# Nanobody mutations against the bacterial ribonuclease VapC

Target, ribonuclease VapC: MTLVDAGPLVALNYARDVHHEVAVATLDTLALPLLTTWPVLAEAMHLVGRVDGWASQRRLWRLVEEGHLETAAPSPAAVERMPKLMGKYADRPMDLGDASLVALAEERDERRIFTFDADFLVYRLGGRRAFEVVPD

Starting nanobody, numbered sequentially along the chain: QLQLVETGGGLVKPGGSLRLSCVVSGFTFSLSTIAWVRQAPGKELEWVSSIFNLAGTTYYEDSVKGRFTISTDNAKNTLYLQMSSLKPEDTAVYYCARYNNALKAFDYWGQGTQVTVSS

All structures and binding changes described here are computed predictions, not laboratory measurements.

1. The first mutant combines Phe52→Trp and Ala55→Glu in the binder's CDR2. Phe52 rests against the target's Leu12, His20 and Val24, and Ala55 against its Asn13. Predicted affinity is about unchanged, so the starting design remains the running best. Trp52 keeps the same neighbours and hydrogen-bonds to the target's Leu12 backbone, while Glu55 adds contact with target Tyr14 and a hydrogen bond to the Ala15 backbone. Binder Leu31 loses target Leu32, which may offset these gains.

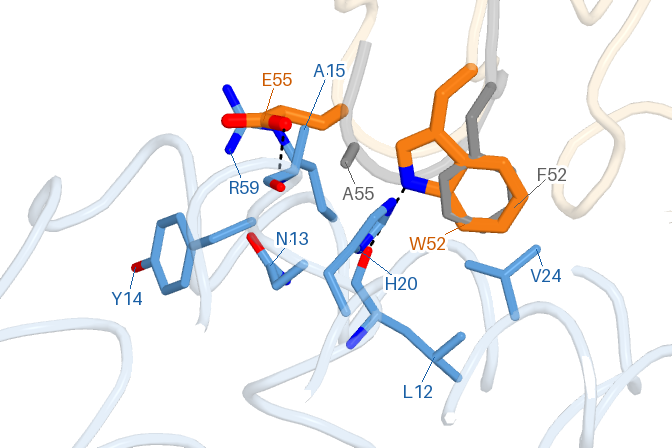
Phe52→Trp and Ala55→Glu near target Leu12, Asn13, Tyr14, Ala15 and His20, with old side chains gray, new ones orange and target residues blue. These views use one predicted model apiece and draw its polar contacts as dashes; the description keeps to bonds found in a majority of the models.

2. Asn100→Ile and Asn101→Ser change CDR3. Asn100 only grazes the target's Asp28, whereas Asn101 lies against target Val24 and Ala25 and makes backbone and side-chain hydrogen bonds to Asp28. The mutant underperforms in silico and is dropped. It cannot be placed reliably on the target. Serine may be too short to reproduce the bonding of Asn101, though Ile100 could also be responsible.

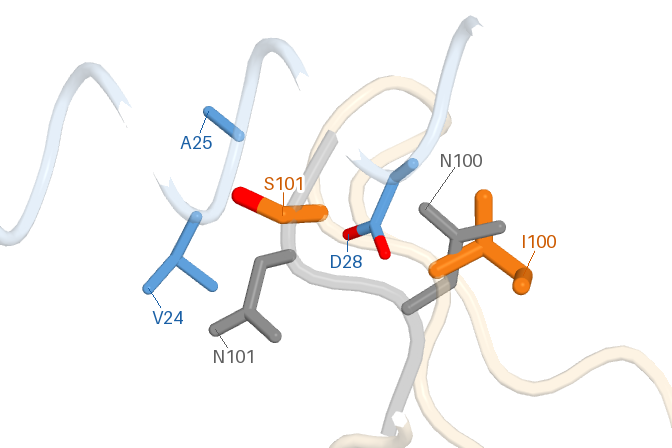
Asn100→Ile and Asn101→Ser beside target Val24, Ala25 and Asp28.

3. Ser30→Arg replaces a CDR1 serine that hydrogen-bonds to the target's Glu66. Predicted affinity decreases sharply, and the starting design stays. The mutant's binding geometry is too uncertain for its contacts to explain the loss.

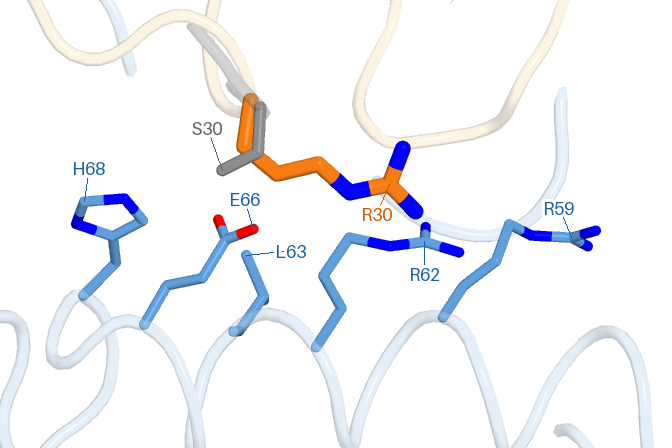
Ser30→Arg overlaid on the earlier design's pose, with target Arg62, Glu66 and His68.

4. Thr57→Ile alters a CDR2 residue that touches Ala15 in a target loop. The mutation is predicted to boost binding, and this mutant becomes the running best. Ile57 still touches Ala15, and a wholly nonpolar side chain probably suits that methyl group better. The gain comes even though the binder's Thr28, Leu31 and Leu54 lose contact with the target's Leu32, Leu27 and Arg59, respectively.

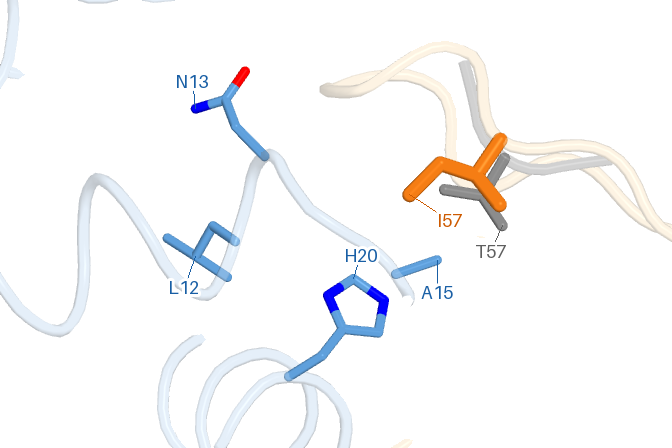
Thr57→Ile with target Leu12, Asn13, Ala15 and His20.

5. With Ile57 in place, Ser30→Arg is paired with Asp107→Ser in CDR3. Ser30 hydrogen-bonds to the target's Glu66, and Asp107 has no stable contact with the target. Predicted affinity increases, and both mutations are carried forward. Arg30 forms a salt bridge with Glu66 and lies against target Arg62, despite their like charges. Ser107 stays off the target, but binder Arg98 gains a salt bridge to target Asp28, and the CDR1 contacts with target Leu27 and Leu32 return. Removing Asp107 may free Arg98 from a competing negative charge. Since Arg30 alone fares poorly in the starting design, its effect seems to depend on Ser107, Ile57 or both, and neither new mutation can take sole credit.

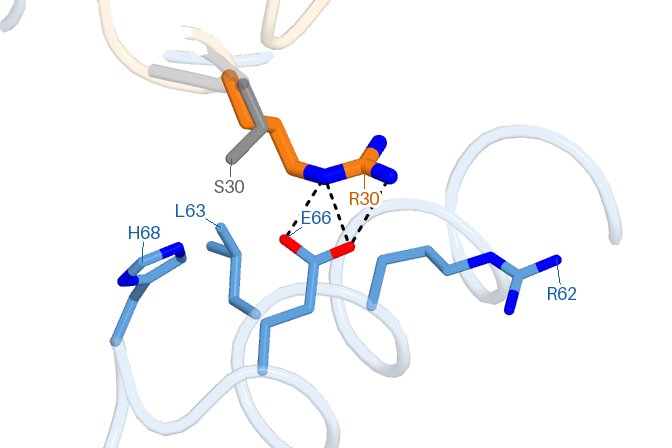
Ser30→Arg among target Arg62, Leu63, Glu66 and His68.

6. Leu54→Trp in CDR2 comes with Asn100→His in CDR3. Leu54 sits against the target's Leu12 and Leu63, while Asn100 just reaches its Asp28. Predicted affinity is far lower, and neither mutation is kept. No dependable binding mode emerges. Tryptophan may be too bulky for the space by the target leucines, but its effect cannot be separated from the histidine's.

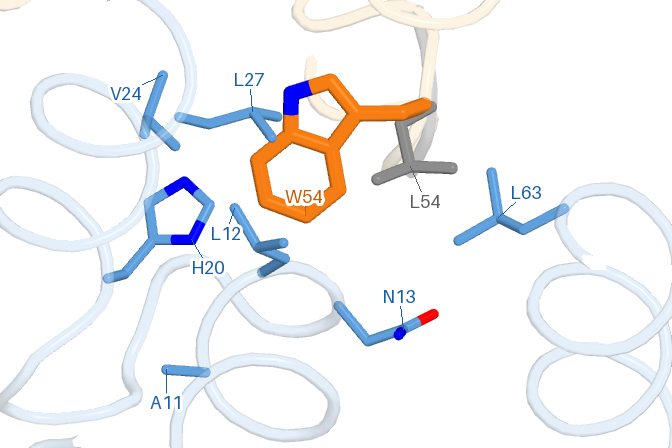
Leu54→Trp overlaid on the earlier design's pose, with target Leu12, Asn13, Leu27 and Leu63.

7. Ala55→Gln lengthens a CDR2 residue that, in the running best, touches the target's Asn13 and makes a backbone hydrogen bond to its Arg59. The mutation is predicted to diminish binding greatly and is set aside. The nanobody's placement becomes uncertain, perhaps because a long polar side chain is hard to accommodate so close to the target.

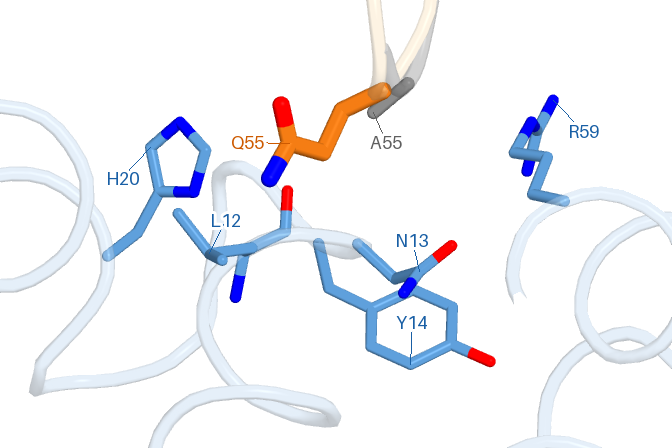
Ala55→Gln superimposed on the earlier design's pose, near target Asn13, Tyr14 and Arg59.

8. Phe52→Val exchanges the CDR2 ring that covers the target's Leu12, His20 and Val24 for a small branched side chain. This mutant underperforms in silico by a wide margin, so Phe52 stays. There is no trustworthy pose to inspect, but valine is probably too short to span this largely nonpolar patch.

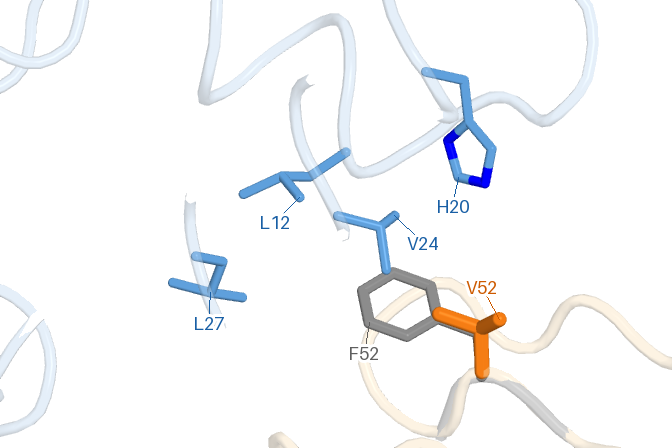
Phe52→Val overlaid on the earlier design's pose, with target Leu12, His20, Val24 and Leu27.

9. Leu54→Phe puts an aromatic ring where the binder's leucine meets target Leu12 and Leu63. The mutant outperforms the running best in silico and replaces it. Phe54 retains both leucines as partners and also reaches the target's Asn13 and Arg59. The broader, flat side chain likely fills this space between helices more completely, without burying a polar group.

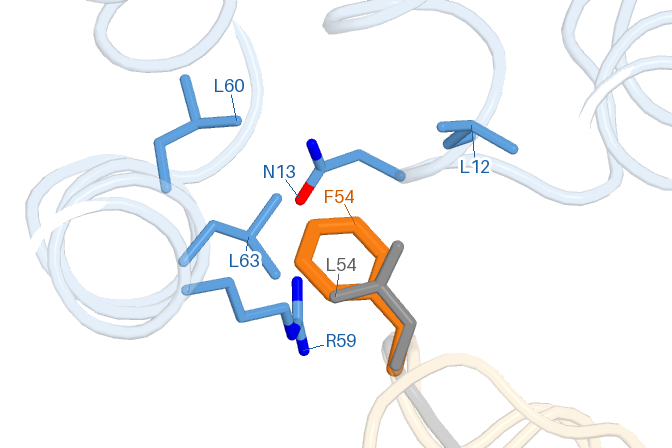
Leu54→Phe among target Leu12, Asn13, Arg59, Leu60 and Leu63.

10. Phe54→Tyr is combined with Arg98→Pro in CDR3. Phe54 contacts the target's Leu12, Asn13, Arg59 and Leu63, and Arg98 pairs with its Asp28. Predicted affinity decreases steeply, leaving the running best as it is. The modelled complex is unreliable. Proline cannot form the salt bridge and may distort the base of CDR3, while the tyrosine hydroxyl may lack a partner. Either could account for the drop.

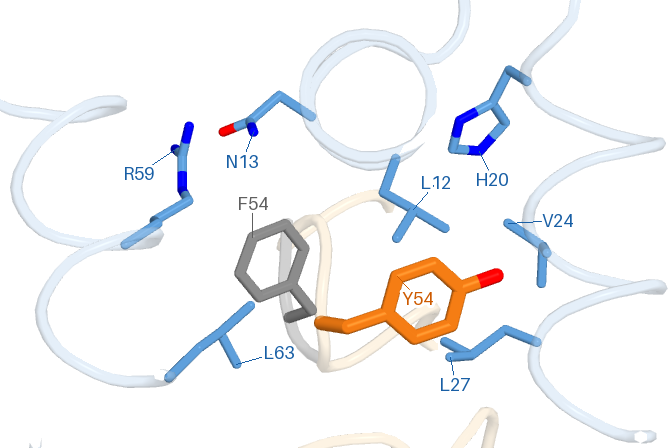
Phe54→Tyr superimposed on the earlier design's pose, with target Leu12, Asn13, Arg59 and Leu63.

11. Ile57→Asp places a negative charge at the CDR2 position that touches target Ala15. Predicted affinity is lower, and Ile57 is retained. Asp57 keeps the Ala15 contact and adds a hydrogen bond to the target's His20. That bond probably does not repay the cost of partly removing a carboxylate from water. Isoleucine outperforms both threonine and aspartate in silico, which suggests a preference for nonpolar side chains here.

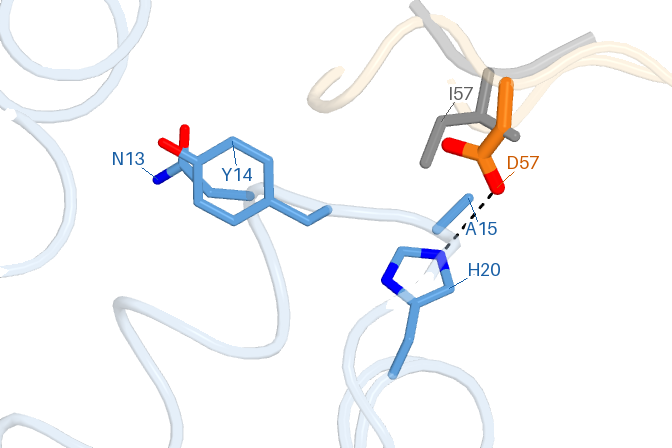
Ile57→Asp beside target Asn13, Tyr14, Ala15 and His20.

12. Phe52→Leu and Tyr59→Lys both fall in CDR2. Phe52 lies over the target's Leu12, His20 and Val24, and binder Tyr59 brushes that same histidine. The pair is predicted to diminish binding severely and is discarded. The new contacts cannot be assigned with confidence. As with valine, losing the ring at position 52 is a plausible cause, although the lysine may contribute.

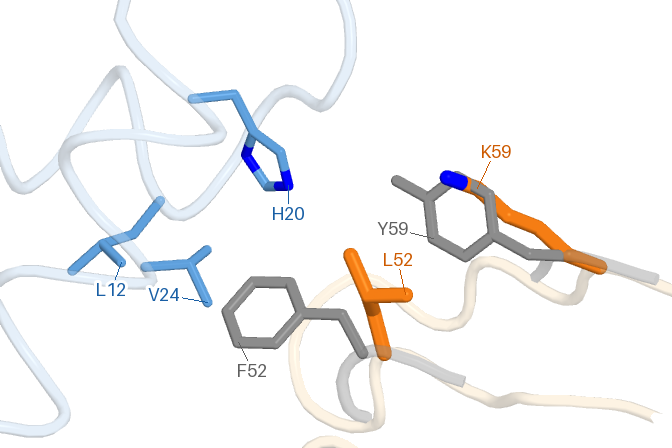
Phe52→Leu and Tyr59→Lys with target Leu12, His20 and Val24.

13. Leu31→Ser in CDR1 accompanies Ala55→Gln in CDR2. Leu31 nestles among the target's Leu27, Leu32, Leu63 and His68, and Ala55 touches its Asn13. Predicted affinity is much lower, so both original residues stay. The nanobody finds no well-defined position. Serine would be expected to leave the target's leucine cluster poorly covered, but Gln55 causes a large predicted loss by itself, so the cost of Ser31 is unknown.

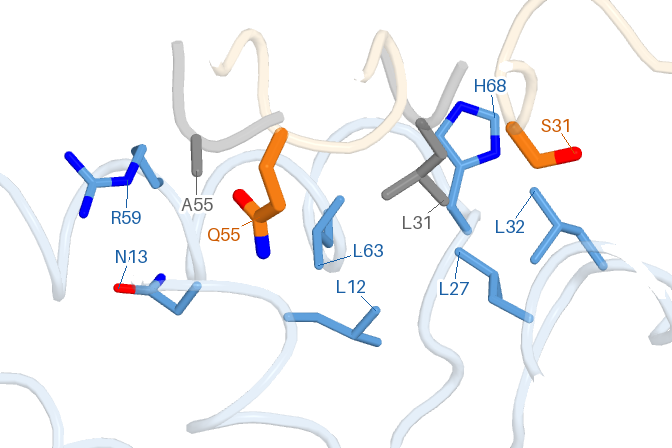
Leu31→Ser and Ala55→Gln near target Asn13, Leu27, Leu32, Leu63 and His68.

14. Ala102→Leu enlarges a CDR3 residue in light contact with the target's Ala25, Asp28 and Thr29. The mutant underperforms heavily in silico and is not kept. Leu102 skims the same residues just as lightly, so the contacts do not explain the result.

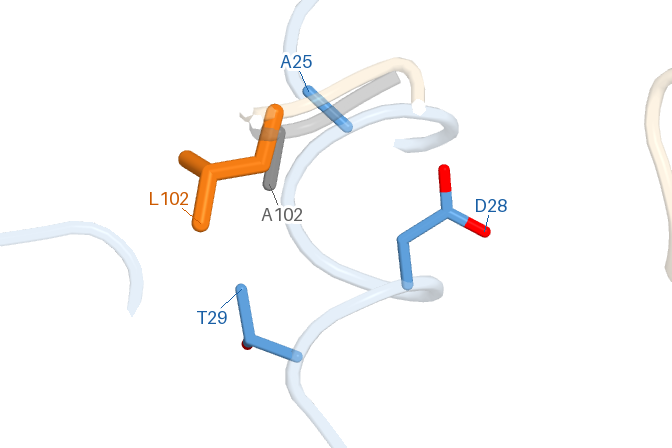
Ala102→Leu alongside target Ala25, Asp28 and Thr29.

15. Ala55→Val adds a branch to the CDR2 side chain next to target Asn13. Predicted affinity decreases, and alanine remains. Val55 touches both Asn13 and the target's Arg59, but binder Phe52 loses its contact with target Leu12. Branching close to the backbone may shift the loop, trading a useful contact for a less valuable one.

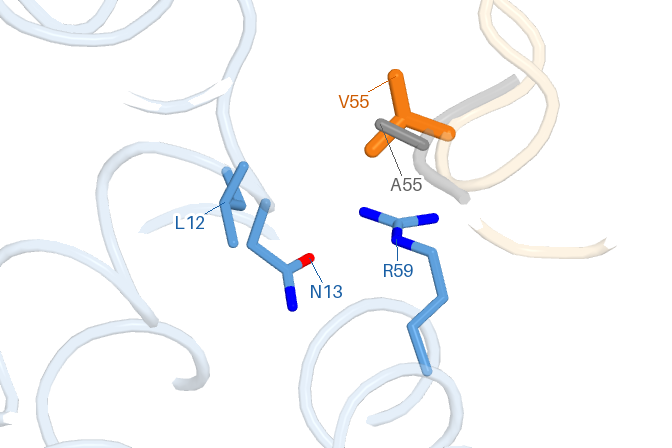
Ala55→Val with target Leu12, Asn13 and Arg59.

16. Phe54→Leu in CDR2 is joined by Asn101→Tyr in CDR3. Phe54 meets the target's Leu12, Asn13, Arg59 and Leu63, while Asn101 touches its Val24 and Ala25 and hydrogen-bonds to Asp28. Predicted affinity is far lower, and the running best stands. Leu54 reaches only Leu63. Tyr101 keeps the packing and the backbone hydrogen bond but loses the side-chain bond to Asp28, against which binder Asn100 now settles. Both losses may matter: leucine already trails phenylalanine at position 54, but the tyrosine is never tested alone.

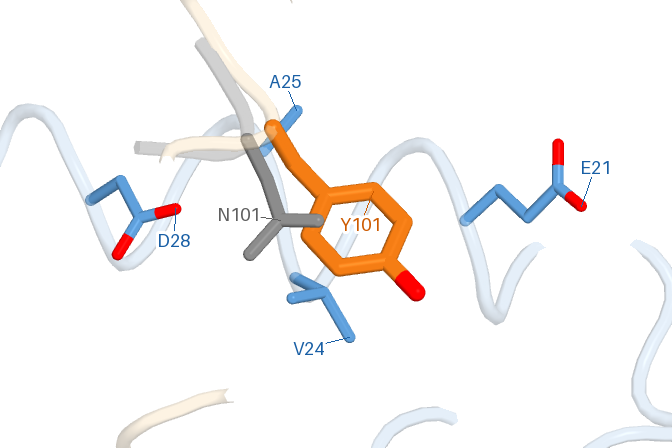
Asn101→Tyr beside target Glu21, Val24, Ala25 and Asp28.

The overall best is mutant 9, which carries Ser30→Arg, Leu54→Phe, Thr57→Ile and Asp107→Ser. Its predicted affinity is far higher than the starting design's, and its interface is modelled with confidence.

Final nanobody: QLQLVETGGGLVKPGGSLRLSCVVSGFTFRLSTIAWVRQAPGKELEWVSSIFNFAGITYYEDSVKGRFTISTDNAKNTLYLQMSSLKPEDTAVYYCARYNNALKAFSYWGQGTQVTVSS

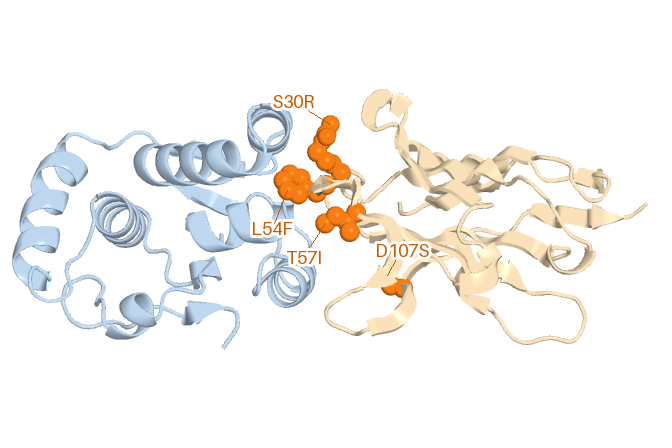
The whole final complex, with the target pale blue, the binder pale orange and side chains that differ from the start as orange spheres.

The predictions favor a binder that covers VapC's nonpolar helical surface with closely fitting hydrophobic side chains. In CDR2, that means an aromatic ring at position 52 over target Leu12, His20 and Val24, phenylalanine at 54 against target Leu12 and Leu63, and isoleucine at 57 beside target Ala15. In CDR1, Leu31 covers the target's leucine cluster, with Thr28 alongside on target Leu32 and His68, although neither binder residue is tested alone.

Around this core, the favored design engages the target's acidic residues. Binder Arg98 and Asn101 meet target Asp28 with a salt bridge and hydrogen bonds. Binder Arg30 pairs with target Glu66, but is supported only in the company of Ile57 and Ser107.

The predictions argue against a smaller aliphatic residue at binder position 52, glutamine or valine in place of Ala55, aspartate at 57 and leucine at 102. Tryptophan or tyrosine at 54, proline at 98 and replacements for Asn101 are also suspect, though each appears only alongside another mutation. An extra modelled hydrogen bond or contact does not by itself mean higher predicted affinity.